Interviewer: The target is lipoate--protein ligase from Ignisphaera.

Target sequence: MAIQLERTIRARGGKTVTIYMKISNCRILDIAITGDFFSYPEDAIERLERALALCASIACIELAIDTISRSAHLLGVEWEELKQYLVDMFRLGCQ

Starting nanobody sequence: DVQLQASGGGSVQAGGSLRLSCVASQNIFSLYSMGWYRQVPGSQRERVALIKSGHPFYAGSVEGRFTISRDNAKNSIYLQMNNLKPEDSAVYYCRAYRDSYYWGQGTQVTVSS

The predicted pose of the binder on its target:
Amino acid sequence: MAIQLERTIRARGGKTVTIYMKISNCRILDIAITGDFFSYPEDAIERLERALALCASIACIELAIDTISRSAHLLGVEWEELKQYLVDMFRLGCQ
Amino acid sequence: DVQLQASGGGSVQAGGSLRLSCVASQNIFSLYSMGWYRQVPGSQRERVALIKSGHPFYAGSVEGRFTISRDNAKNSIYLQMNNLKPEDSAVYYCRAYRDSYYWGQGTQVTVSS
């Protein structure tokens, strides 16, 4: 059975991040991340979403963040904040 | 390449409704995301609504008033805009993402008080 989670979080810089995560058997089936923060390159979040697809562990999520953050910048949210939001949601959906 | 054609703009009085349409040249299920942006002259385009992974997202300023939807048979997405306000006046653009961003031509929405 898949669990669908959605959270809207206010980042420390005042921007809003909305995360939708669909999880089944501790595996991410769908992920969508949006908000009023900025990314450079502009498709960094789409690349992150694709890297997160089918992740079945916290280590996978952390690797995806680490990989994308080497070549991309966010304004209005920090990569470490985003990582923690994703990990927290994954733990919740994996219970 | 993805080609997008937006239509449905027009003039309406405050409190009114409009429905925008965007037809894609490819099957919209093959597109990673699709959505609507708007631009007032002299400003950056701002996100209004988008669909990612089949899930809708809205800018705070339009939440509860606008609804984005898909019609797979017509290869289209729509933006139903209700309770329109003068500040919603802008050129509205459809955008899709597959391997990069693709933009449609704009359609003008004008809301008079």
């Amino acid at each position: 059975m898949a669990i669908q989670l959605e959270r809207t979080i206010r980042a420390r810089g005042g921007k809003t991040v909305t995360i939708y995560m669909k999880i089944s058997n501790c595996r991410i089936l769908d992920i969508a991340i949006t908000g009023d923060f900025f990314s450079y390159p502009e498709d960094a979040i789409e690349r992150l979403e694709r890297a997160l697809a089918l992740c079945a562990s916290i280590a996978c999520i952390e690797l995806a963040i680490d990989t994308i953050s080497r070549s991309a910048h966010l304004l209005g949210v920090e990569w470490e904040e985003l990582k923690q939001y994703l990990v927290d949601m994954f733990r919740l959906g994996c219970q | 390449d993805v080609q997008l054609q937006a239509s449905g703009g027009g003039s309406v009085q405050a409190g009114g409704s409009l429905r925008l349409s965007c037809v894609a040249s490819q099957n919209i299920f093959s597109l990673y995301s699709m959505g609507w942006y708007r631009q007032v002259p002299g400003s950056q385009r701002e996100r209004v609504a988008l669909i990612k992974s089949g899930h809708p997202f809205y800018a705070g300023s339009v939440e509860g008033r606008f609804t984005i939807s898909r019609d797979n048979a017509k290869n289209s997405i729509y933006l139903q805009m209700n309770n329109l306000k003068p500040e919603d006046s802008a050129v509205y653009y459809c955008r899709a993402y597959r391997d990069s961003y693709y933009w449609g031509q704009g359609t003008q929405v004008t809301v008079s008080s």

Designer: Every structure and effect on binding here comes from computational prediction, not measurement.

Interviewer: Numbering each chain sequentially, the first step is L31F in the binder's CDR1. What happens?

Designer: Predicted binding is essentially unchanged, so the starting design remains the parent, the best so far. Neither side chain touches the target steadily, though binder Y97 and Y101 lose some packing.

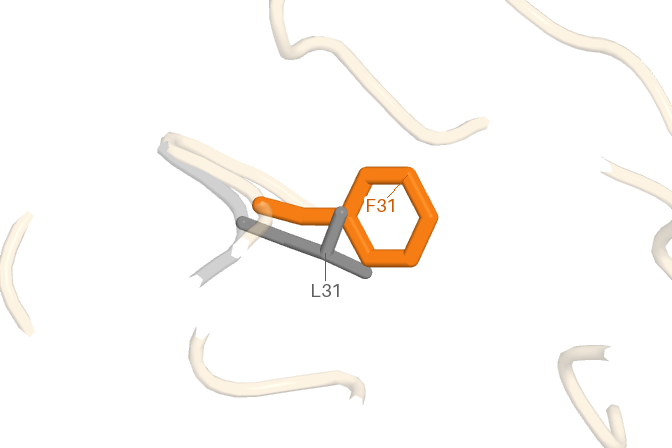
L31F, with the old side chain gray and the new orange; target residues, blue in close-ups, are too distant to appear. Each close-up shows one of several predicted models, with close polar atoms joined by dashes; the description keeps to bonds found in a majority of the models.

Interviewer: What about Y97G in CDR3?

Designer: It is predicted to destabilize the complex greatly and is dropped. The tyrosine lies against target D43, E46 and R50, hydrogen bonding to D43 and R50. Glycine leaves no reliable binding geometry, suggesting that the ring is an important support.

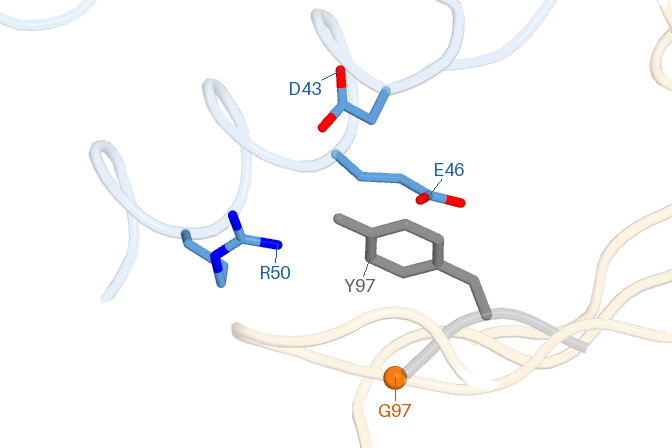
Y97G beside target D43, E46 and R50.

Interviewer: And F57Y in CDR2 with Y101R in CDR3?

Designer: That is a far poorer predicted binder, so the parent stays. Binder F57 covers target strand residues T18, Y20, A32 and T34, while Y101 meets the target's acidic E42, D43 and E46. The variant cannot be placed confidently, and either edit could be responsible.

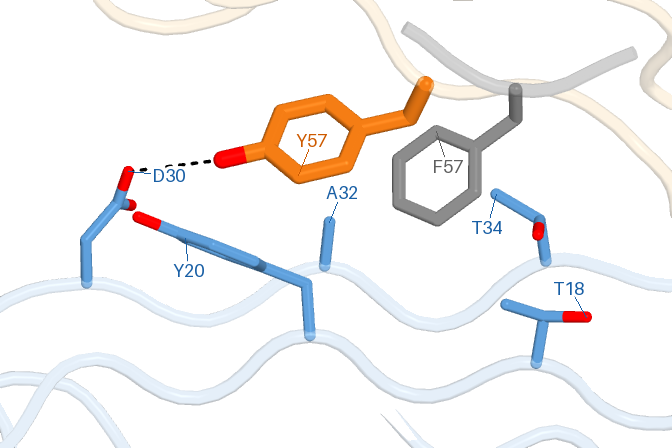
F57Y with target T18, Y20, D30, A32 and T34.

Interviewer: How does Y101L fare?

Designer: The modelled interaction gets stronger, making this the parent. Leucine still rests on target E42 and D43 but gives up tyrosine's hydrogen bonds to E46 and the E42 backbone. Binder R95 now bonds to that backbone, and S53 to target D30, while some other polar contacts disappear. The smaller side chain may let its neighbours settle differently.

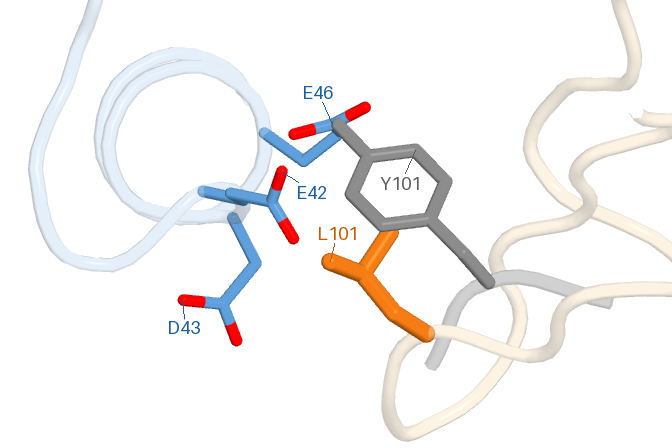
Y101L beside target E42, D43 and E46.

Interviewer: What does Y97T do?

Designer: It brings a large predicted loss and is discarded. The parent's tyrosine leans on target D43 and E46; with threonine, the binder's placement becomes uncertain. A short, branched side chain probably cannot span the same surface.

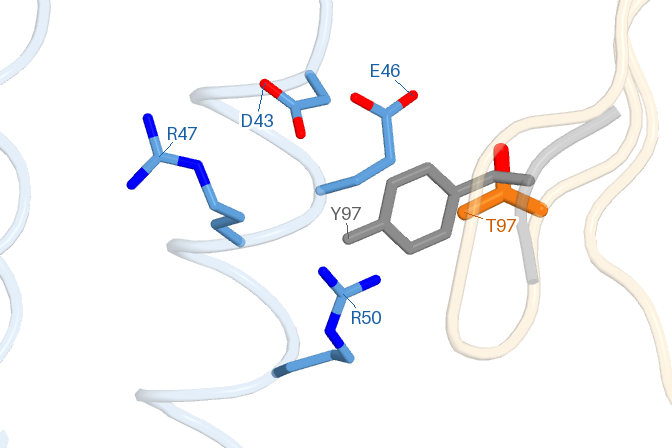
Y97T with target D43, E46, R47 and R50.

Interviewer: And Y32K in CDR1 with R95N in CDR3?

Designer: The pair is far inferior by the score and is not kept. Binder Y32 lies along target helix residues E46, E49 and R50, hydrogen bonding to E49, whereas lysine only grazes E49 and R50. Asparagine loses R95's bond to the target E42 backbone and its salt bridge with E46. Both losses plausibly matter.

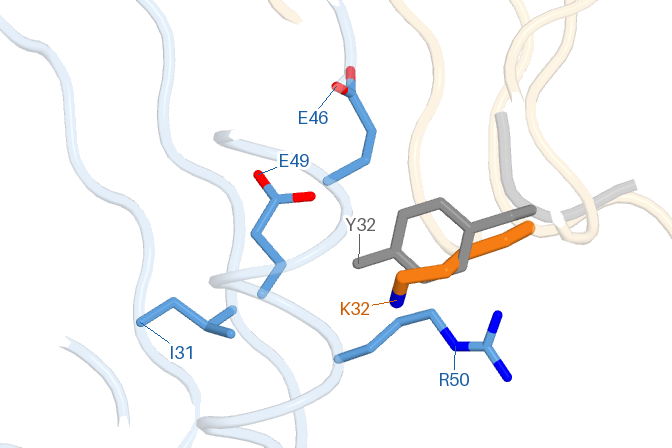
Y32K near target I31, E46, E49 and R50.

Interviewer: Suppose Y32L comes with K52Y in CDR2?

Designer: The modelled interaction gets much weaker, and the parent stands. The edits remove binder Y32's ring from the target helix and K52's positive charge from beside target A32 and E49. No dependable arrangement emerges to show what the replacements do.

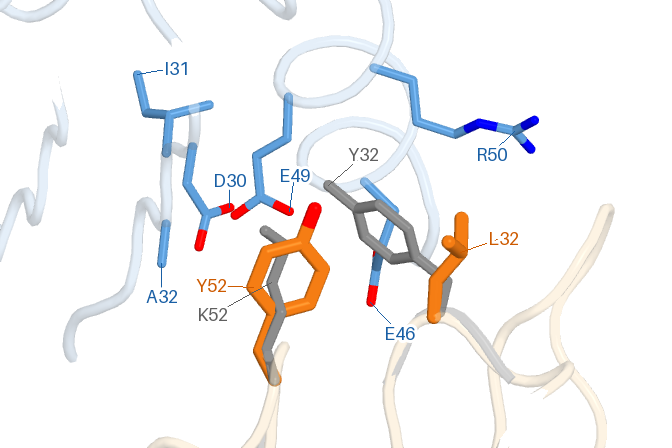
K52Y and Y32L laid onto the earlier design's pose, near target A32, E46, E49 and R50.

Interviewer: What about F57H with L101Y?

Designer: These are predicted to destabilize the complex severely, so neither stays. In the parent, F57 touches target A32 and T34, and L101 touches target E42 and D43; the variant has no trustworthy placement. Since L101Y merely restores the starting residue, the likelier cause is histidine, whose smaller, polar ring may suit that strand surface poorly.

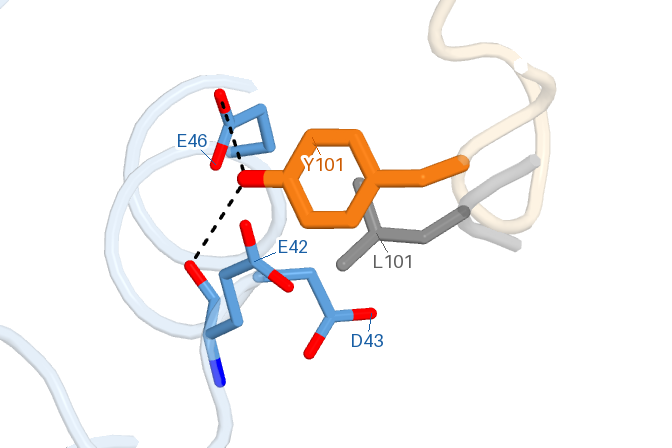
L101Y beside target E42, D43 and E46.

Interviewer: And Y32L with K52V?

Designer: This is a much poorer predicted binder, also discarded. Its docking is uncertain, but leucine cannot supply tyrosine's hydrogen bond to target E49, nor can valine complement that residue's charge. Both K52 variants include Y32L, so lysine's own importance remains unresolved.

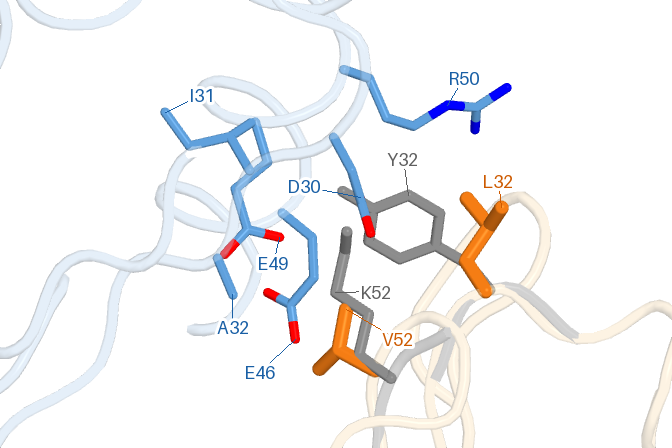
K52V and Y32L laid onto the earlier design's pose, near target A32, E46, E49 and R50.

Interviewer: The next step is H55R in CDR2. What follows?

Designer: It is predicted to stabilize the complex and becomes the parent. Histidine only rests against target Y20. Arginine keeps that contact, adding a salt bridge with target E6 and a hydrogen bond to Q4. Its reach and charge seem to suit this strand.

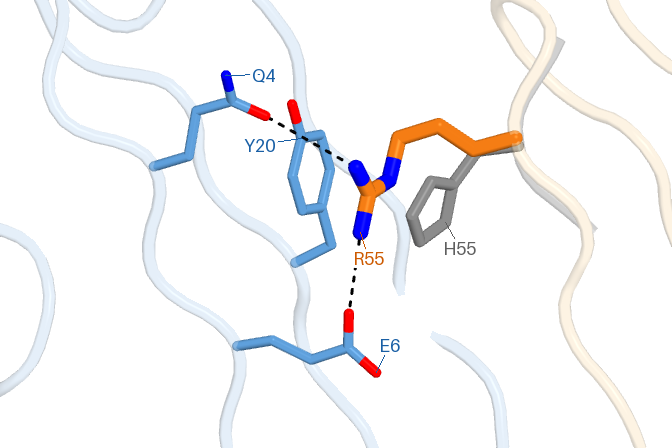
H55R with target Q4, E6 and Y20.

Interviewer: How about R98L with L101Y, both in CDR3?

Designer: They give a predicted loss and are dropped. Binder position 98 keeps its backbone hydrogen bond to target R50. Tyrosine regains its bonds to target E42 and E46, but binder R95 loses both partners. That suggests competition between Y101 and R95, although R98L may contribute.

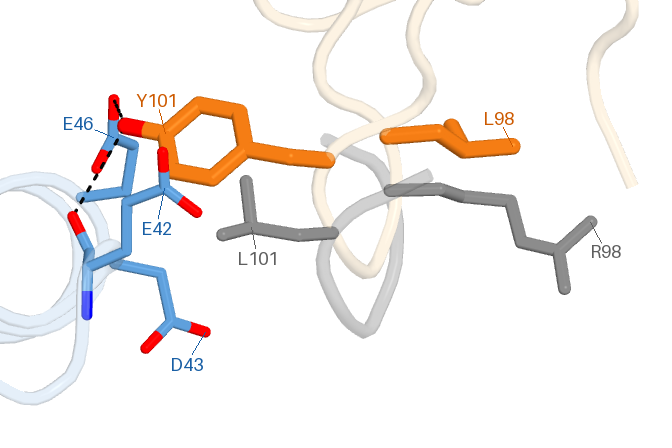
L101Y and R98L, with target E42, D43 and E46.

Interviewer: And L101E?

Designer: The modelled interaction weakens sharply, so leucine stays. Where leucine sits against target E42 and D43, glutamate brings a negative charge close to E42, and repulsion is the likely cost.

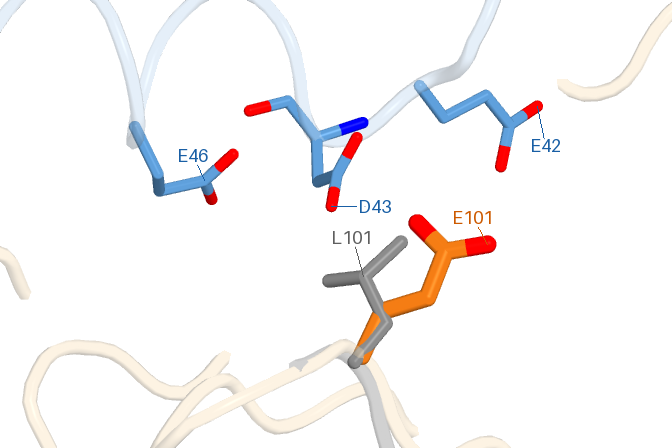
L101E beside target E42, D43 and E46.

Interviewer: What comes of F29S with L31F in CDR1?

Designer: The pair is superior by the score, and both carry forward. Neither position contacts the target consistently, before or after. Binder Y97 gains a hydrogen bond to target R50, but the contacts offer no direct explanation. L31F alone was neutral in an earlier parent, hinting at F29S or the combination.

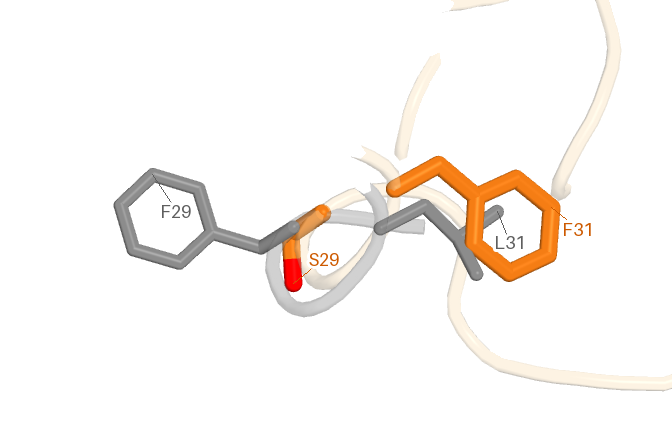
F29S and L31F, with no target residue close enough to draw.

Interviewer: What does Y97F do?

Designer: Predicted binding holds level, and the parent keeps tyrosine. Phenylalanine loses the hydrogen bond to target R50 but still lies against D43, E46 and R50. Taken with glycine and threonine, this suggests the ring matters more than the hydroxyl.

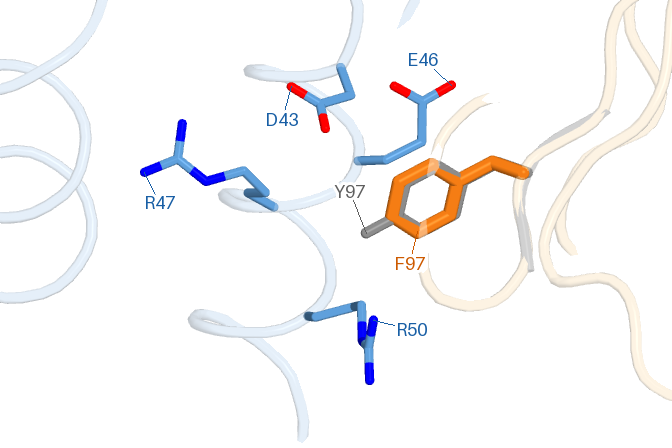
Y97F with target D43, E46, R47 and R50.

Interviewer: And R55Y?

Designer: It is a far poorer predicted binder, so arginine remains. Tyrosine preserves the contact with target Y20 but loses the salt bridge with E6, and binder W103 slips off target E42. Packing alone apparently cannot replace arginine here.

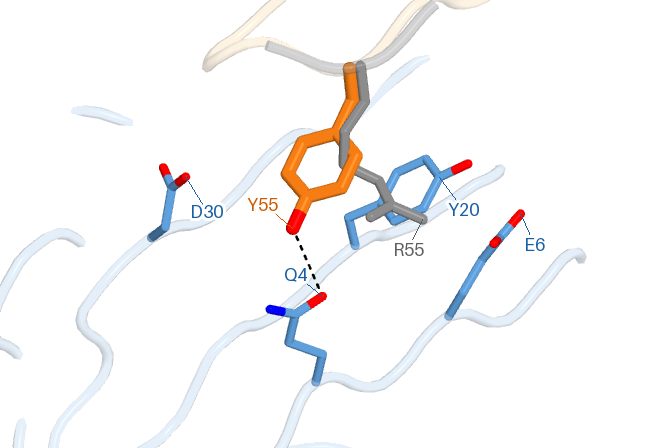
R55Y near target Q4, E6, Y20 and D30.

Interviewer: What about Y32E with R98K?

Designer: They bring a predicted gain and form the new parent. By now, binder Y32 and R98 only brush target R50. Glutamate forms a salt bridge with it, as does binder D99, while K98 makes no lasting contact. Binder K52 also regains its bridge to target E46. Better charge matching may outweigh Y97's lost hydrogen bond, but neither edit can be credited alone.

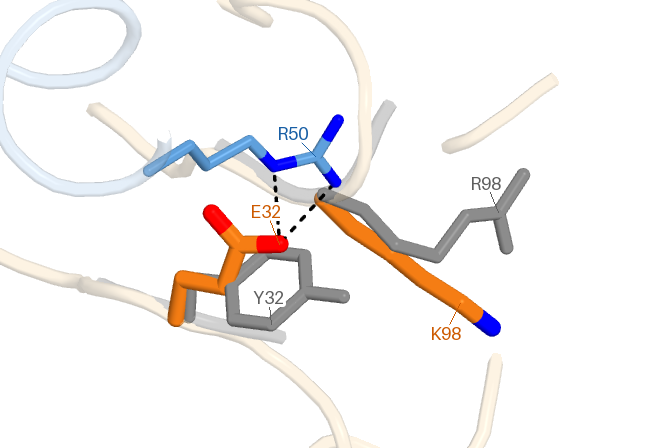
Y32E and R98K with target R50.

Interviewer: And P56A in CDR2?

Designer: It is about equal by the score, so the parent is retained. Neither residue engages the target steadily. The bridge from binder K52 to target E46 disappears, suggesting it is dispensable.

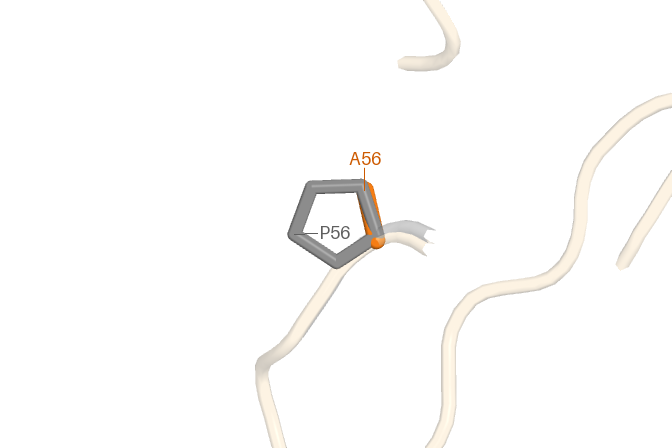
P56A, with no target residue close enough to draw.

Interviewer: Which design comes out best overall?

Designer: The one carrying F29S, L31F, Y32E, H55R, R98K and Y101L. It is a far better predicted binder than the start, with a confidently modelled interface.

Its sequence: DVQLQASGGGSVQAGGSLRLSCVASQNISSFESMGWYRQVPGSQRERVALIKSGRPFYAGSVEGRFTISRDNAKNSIYLQMNNLKPEDSAVYYCRAYKDSLYWGQGTQVTVSS

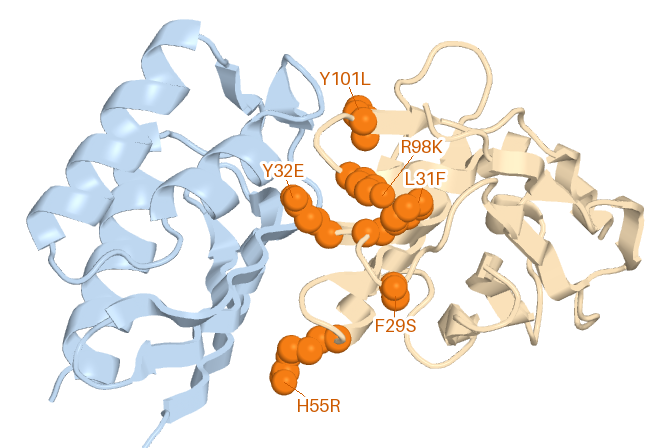
The whole final complex, target pale blue and binder pale orange, with side chains that differ from the start as orange spheres.

Interviewer: What does this target want from a binder?

Designer: The predictions favor two aromatic supports: phenylalanine at binder position 57 against target T18, A32 and T34, and tyrosine or phenylalanine at 97 against target D43 and E46. Around them, they favor complementary charges, most clearly binder R55 opposite target E6. Binder E32 and D99 pair with target R50, K52 with target E46 and E49, and R95 with target E46, though no step isolates these. Leucine is preferred at binder position 101, beside target E42. The binder's unedited framework contributes contacts too, with Q44 on target F38 and Y40, R47 on target T34 and G35, and W103 on target E42.

The predictions argue against small residues at binder position 97, a negative charge at 101 and tyrosine at 55. Paired edits also suggest caution about making the ring at 57 more polar or replacing K52 or R95.